An arginine on the surface of a glyoxalase from a Bacteroidota bacterium sat in a small nest of binder side chains, with acids pairing against its charge and a leucine resting alongside. That enzyme was the target, and the binder was a helical miniprotein of 91 residues. All structures and binding outcomes here were computed, not measured.

Target sequence: MNRTEDLLKLRPKLRRIKNELNSTLVEKFQNSTLRPILKFQHDLLMLVFHTCLIKNKILFENLSESEKESTLTQLFQKELAFRNQSLGIIIGLFTLEEYSHFAQEPGAYTKRITAMLKQRILSTYDLV

Starting binder: STEAERRFRRIDKGLKRLDRQLKKIGKKVDSKKAKKAIRDARKVARKGPAAFDIDEVERHLYRVKDELRNAGYEELGLDAINLFNVFEDLI

The arginine was the target's R112, and the nest was E75, L78 and D79 on the binder's fourth helix. The third helix lay by the target's loop around R16 and K18, while the first faced the target's E65, E69 and C-terminal end.

## Mutant 1: K65R

The binder's K65, on the third helix, formed salt bridges with the target's E20 and E27 and lay against E27. Applied to this binder, K65R was predicted to benefit binding.

The arginine kept both bridges, and elsewhere the binder's E58 gained one with the target's K18. Arginine's broad, flat charged group may span neighboring carboxylates more easily than lysine's compact tip. K65R was carried forward.

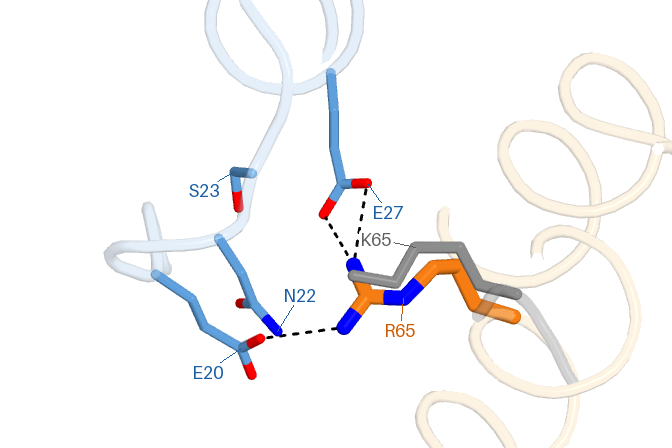
K65R with the target's E20, N22, S23 and E27; in the close-ups, the old side chain is gray, the new one orange and target residues blue. Only one of the repeated predictions is pictured each time, with dashes for its possible hydrogen bonds; the description keeps to bonds found in a majority of the models.

## Mutant 2: E58M

Also on the third helix, the binder's E58 paired with the target's R16 and K18. With E58M, predicted binding deteriorated relative to the best design so far.

Methionine only grazed R16, and the binder shifted on the target. An uncharged, greasy side chain cannot form salt bridges, and their loss probably loosened the hold on this basic loop. The glutamate stayed.

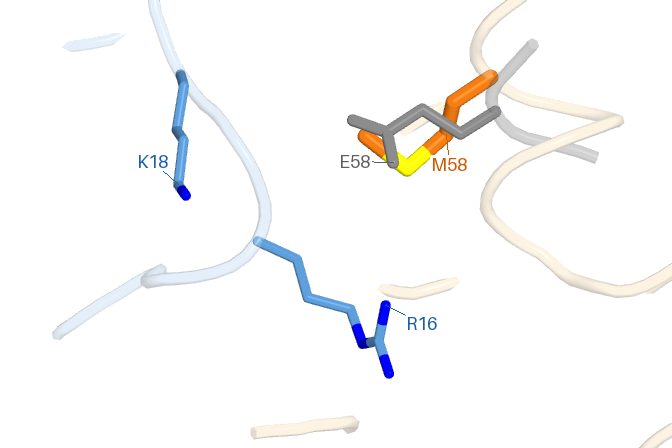
E58M beside the target's R16 and K18.

## Mutant 3: R6I

The binder's R6, early in the first helix, rested on the target's L127. The model indicated essentially unaltered binding for R6I.

Isoleucine leaned on the same leucine, suggesting that this contact needed only some hydrocarbon, which either residue could supply. The edit was not kept.

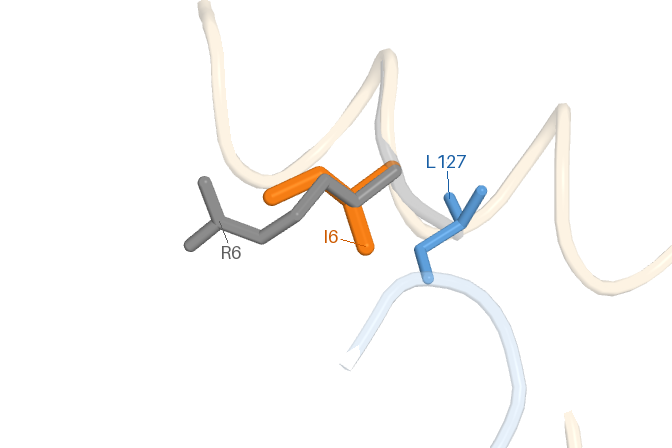
R6I next to the target's L127.

## Mutant 4: L83Y

On the fourth helix, the binder's L83 made only glancing contact with the target's Q119. With L83Y in place, the binder was expected to bind worse.

Tyrosine settled against Q119, and the binder's D79 traded its packing on that glutamine for a hydrogen bond. Farther off, the bridge from the binder's E58 to the target's K18 disappeared. The larger ring may have nudged the binder out of place, though the local contacts offered no clear explanation. Leucine was retained.

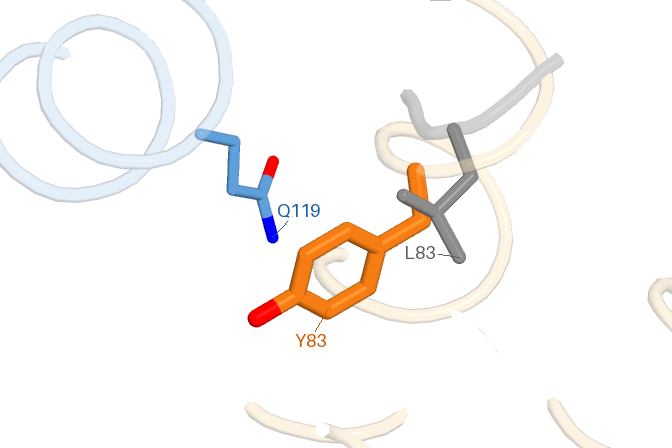
L83Y with the target's Q119.

## Mutant 5: D55N

The binder's D55, on the third helix, formed a salt bridge with the target's R16. When D55N was modeled, the complex was about as stable as before.

Asparagine hydrogen-bonded to the target's R15 instead. A neutral polar group apparently sufficed here, perhaps because the binder's E58 still offered the loop a negative charge. The edit was left behind.

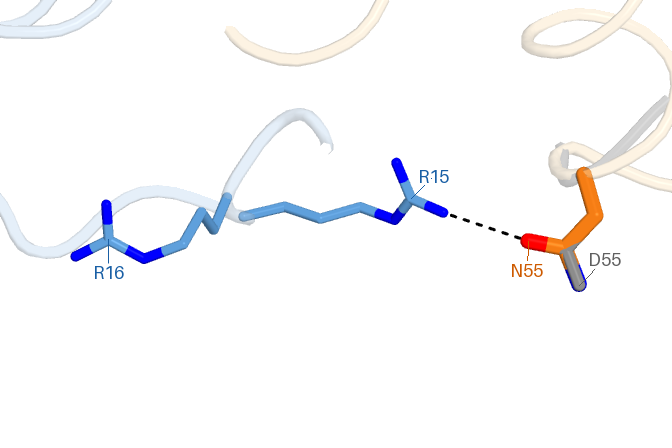
D55N near the target's R15 and R16.

## Mutant 6: E88K

Near the end of the fourth helix, the binder's E88 lightly brushed the target's R16 and R35. Predicted binding after E88K was worse than that of the best design so far.

Lysine found a hydrogen bond to the backbone of R16, but brought its positive charge close to R35. Repulsion likely outweighed the new bond, so the glutamate remained.

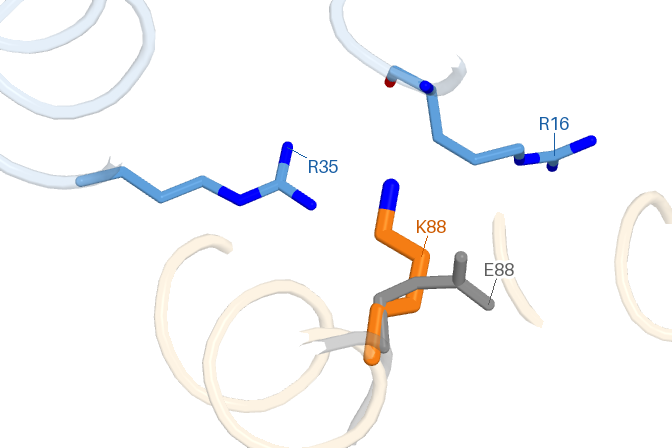
E88K with the target's R16 and R35.

## Mutant 7: E58Q

The binder's E58 bridged to the target's R16 and K18, and also lay along K18. E58Q was predicted to be detrimental to binding.

Glutamine still lay along K18 but formed neither bridge. It has nearly the shape of glutamate and remains polar, so together with the methionine result it pointed to the negative charge as what mattered. E58 was kept.

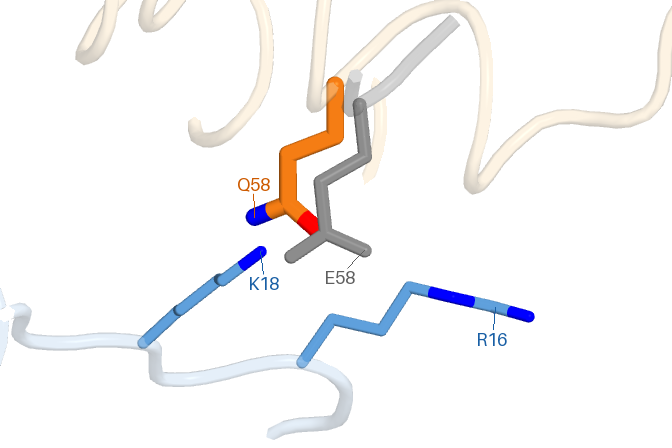
E58Q beside the target's R16 and K18.

## Mutant 8: D89H

The binder's D89, near its C-terminus, sat against the target's R35 and K39, with a salt bridge to R35. With D89H, computed binding fell below that of the best design so far.

Histidine touched the target's L14, R15, R35 and K39, and its backbone hydrogen-bonded to K39. The R35 bridge was gone, however, and contacts along the binder's first helix changed. A rigid ring may have fitted awkwardly among these long basic side chains, despite touching more of them. The edit was dropped.

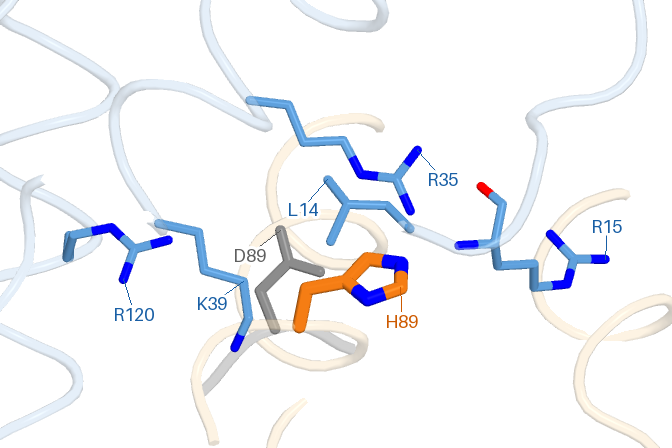
D89H among the target's L14, R15, R35, K39 and R120.

## Mutant 9: R20N

On the first helix, the binder's R20 formed a salt bridge with the target's E69. For R20N, the model reported little change in binding.

The shorter asparagine made no lasting contact with the target. The bridge was apparently dispensable, as pairs exposed to water often are. The edit was not adopted.

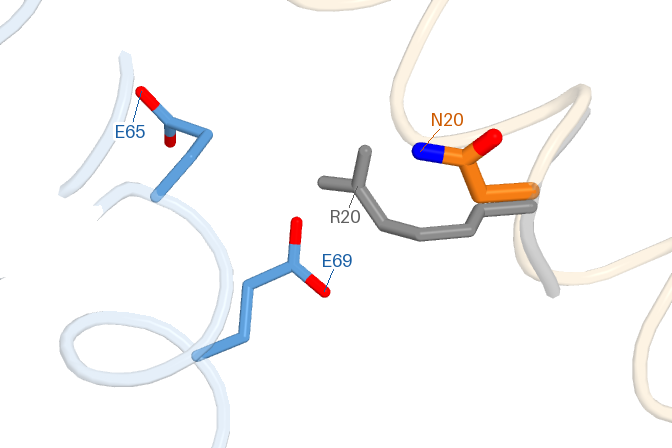
R20N with the target's E65 and E69.

## Mutant 10: R9K

The binder's R9, also on the first helix, had no persistent partner on the target. With R9K in place, the binder was expected to bind about equally well.

Lysine reached the target's L127, but a flexible side chain touching the end of the target probably added little. The arginine stayed.

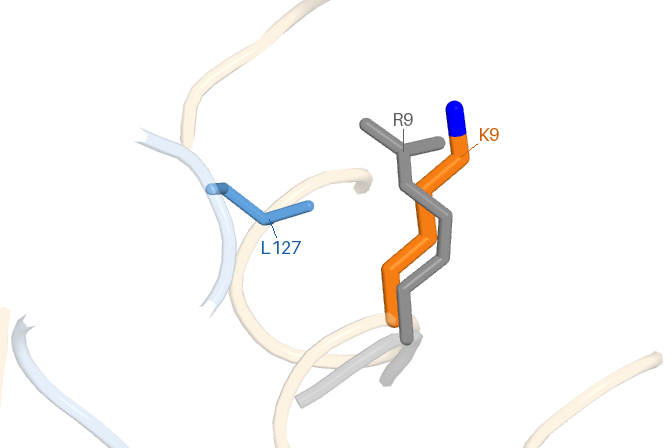
R9K next to the target's L127.

## Mutant 11: E75R

Early in the fourth helix, the binder's E75 lay against the target's K111 and formed a salt bridge with R112. When E75R was modeled, the complex was destabilized.

The new arginine placed its charge near R112, with no contact changes noted elsewhere. Turning attraction into repulsion was the likely cause, and the glutamate was retained.

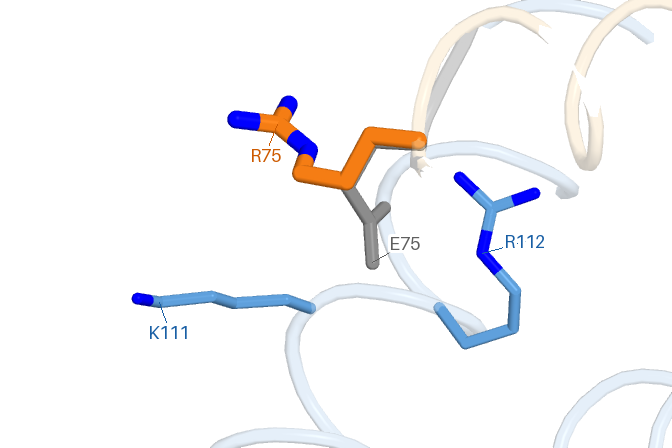
E75R facing the target's K111 and R112.

## Mutant 12: D30K

The binder's D30 sat in a loop after the first helix and did not consistently touch the target. Predicted binding after D30K was better than that of the best design so far.

Lysine made no lasting contact either, but the first helix changed its grip. The binder's R17 gained packing and a hydrogen bond with the target's S123, and the binder's K13 moved from the target's D126 to L127. The effect was presumably indirect, perhaps from removing the aspartate, and the contacts did not reveal how it arose. D30K was carried forward alongside K65R.

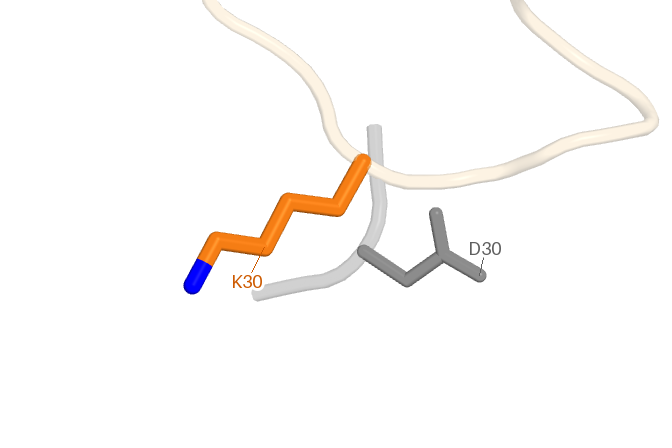
D30K, with no target residue close enough to be drawn.

## Mutant 13: R20K

In the updated design, the binder's R20 paired with the target's D126. R20K was predicted to be neutral for binding.

Lysine lay against the target's E65 and formed a salt bridge there instead. As with asparagine earlier, no particular pairing seemed necessary at this position. The edit was set aside.

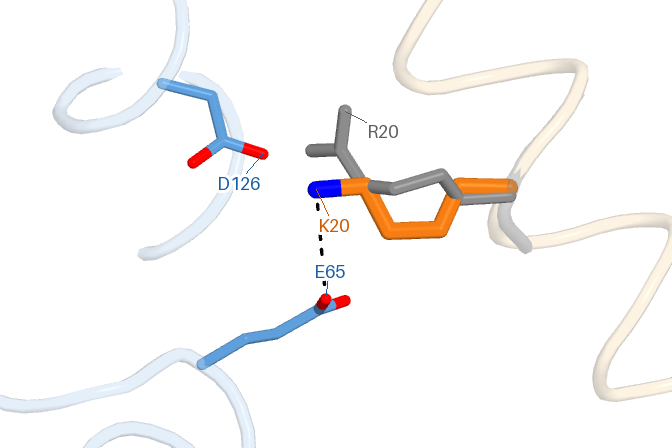
R20K with the target's E65 and D126.

## Mutant 14: I54L

The binder's I54, on the third helix, just skimmed the target's R15. With I54L, computed binding held steady against the best design so far.

Leucine made fuller contact with R15, but exchanging similar hydrophobic side chains beside a flexible arginine probably offered little. Isoleucine remained.

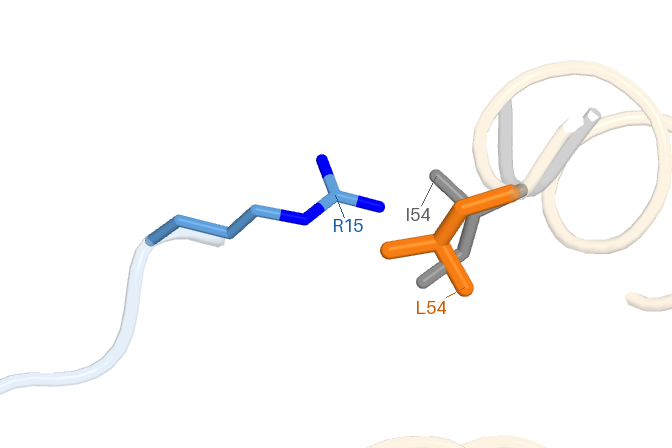
I54L beside the target's R15.

## Mutant 15: K30G

The binder's newly introduced K30 stood clear of the target in its loop. The model returned roughly unchanged binding for K30G.

Glycine had no stable contact either. Since the whole side chain could go, the earlier predicted gain probably owed more to losing aspartate than to adding lysine. K30 stayed in the design.

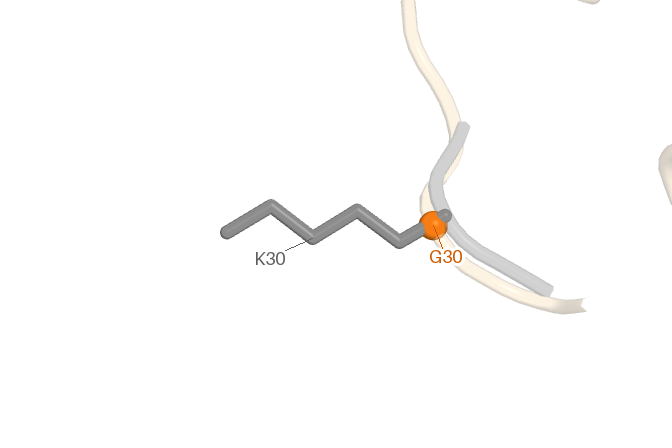
K30G, with no target residue near enough to appear.

## Mutant 16: D89Q

By now, the binder's D89 formed salt bridges with the target's R35, K39 and R120. With D89Q in place, the binder was expected to bind about the same.

Glutamine lost those bridges, but still rested on K39 and hydrogen-bonded to R120. Charge therefore seemed optional here, and histidine's trouble may have been its ring, although that edit was made before D30K. The aspartate was kept.

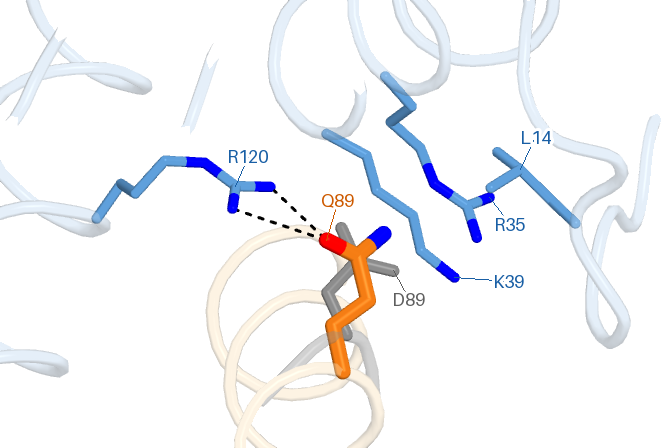
D89Q among the target's L14, R35, K39 and R120.

## The best design

The best design overall was mutant 12, carrying K65R/D30K. It was predicted to bind far better than the starting design, with a confidently modeled interface.

Final binder: STEAERRFRRIDKGLKRLDRQLKKIGKKVKSKKAKKAIRDARKVARKGPAAFDIDEVERHLYRVRDELRNAGYEELGLDAINLFNVFEDLI

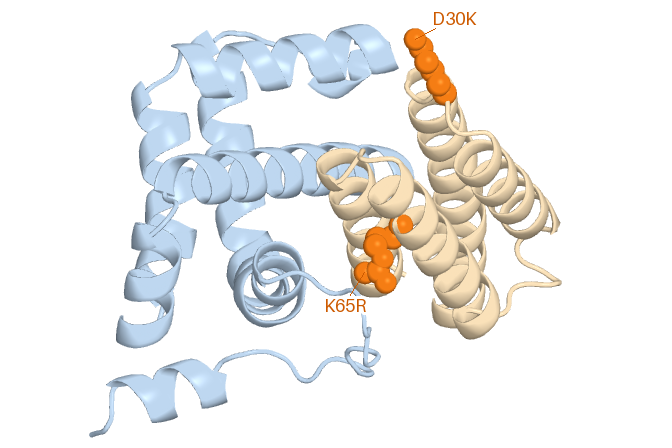
The final complex, with the target pale blue, the binder pale orange and the side chains that differ from the start as orange spheres.

## What this target wants

The predictions favored acids facing the target's basic patches, most clearly binder E58 at the loop holding R15, R16 and K18, and binder E75 at R112. They also favored glutamate over lysine at binder position 88, near the target's R15 and R35. Opposite the target's E27, they preferred arginine to lysine at binder position 65.

The fourth helix supplied much of the modeled packing, with binder L78 on the target's V26, E27 and R112, N82 on M116, V86 on R120, and L90 on S123 and L127. On the first helix, binder R17 paired with the target's E65 and D126. These binder residues were never edited, so their importance was inferred from contacts alone.

Binder positions 6, 9, 20, 54 and 55 tolerated the replacements tried, and position 89 accepted a flexible polar amide. Away from the interface, position 30 did better with lysine than aspartate, and glycine matched lysine. The predictions argued against a neutral residue at binder position 58, positive charge at 75 or 88, and the rings tried at 83 and 89.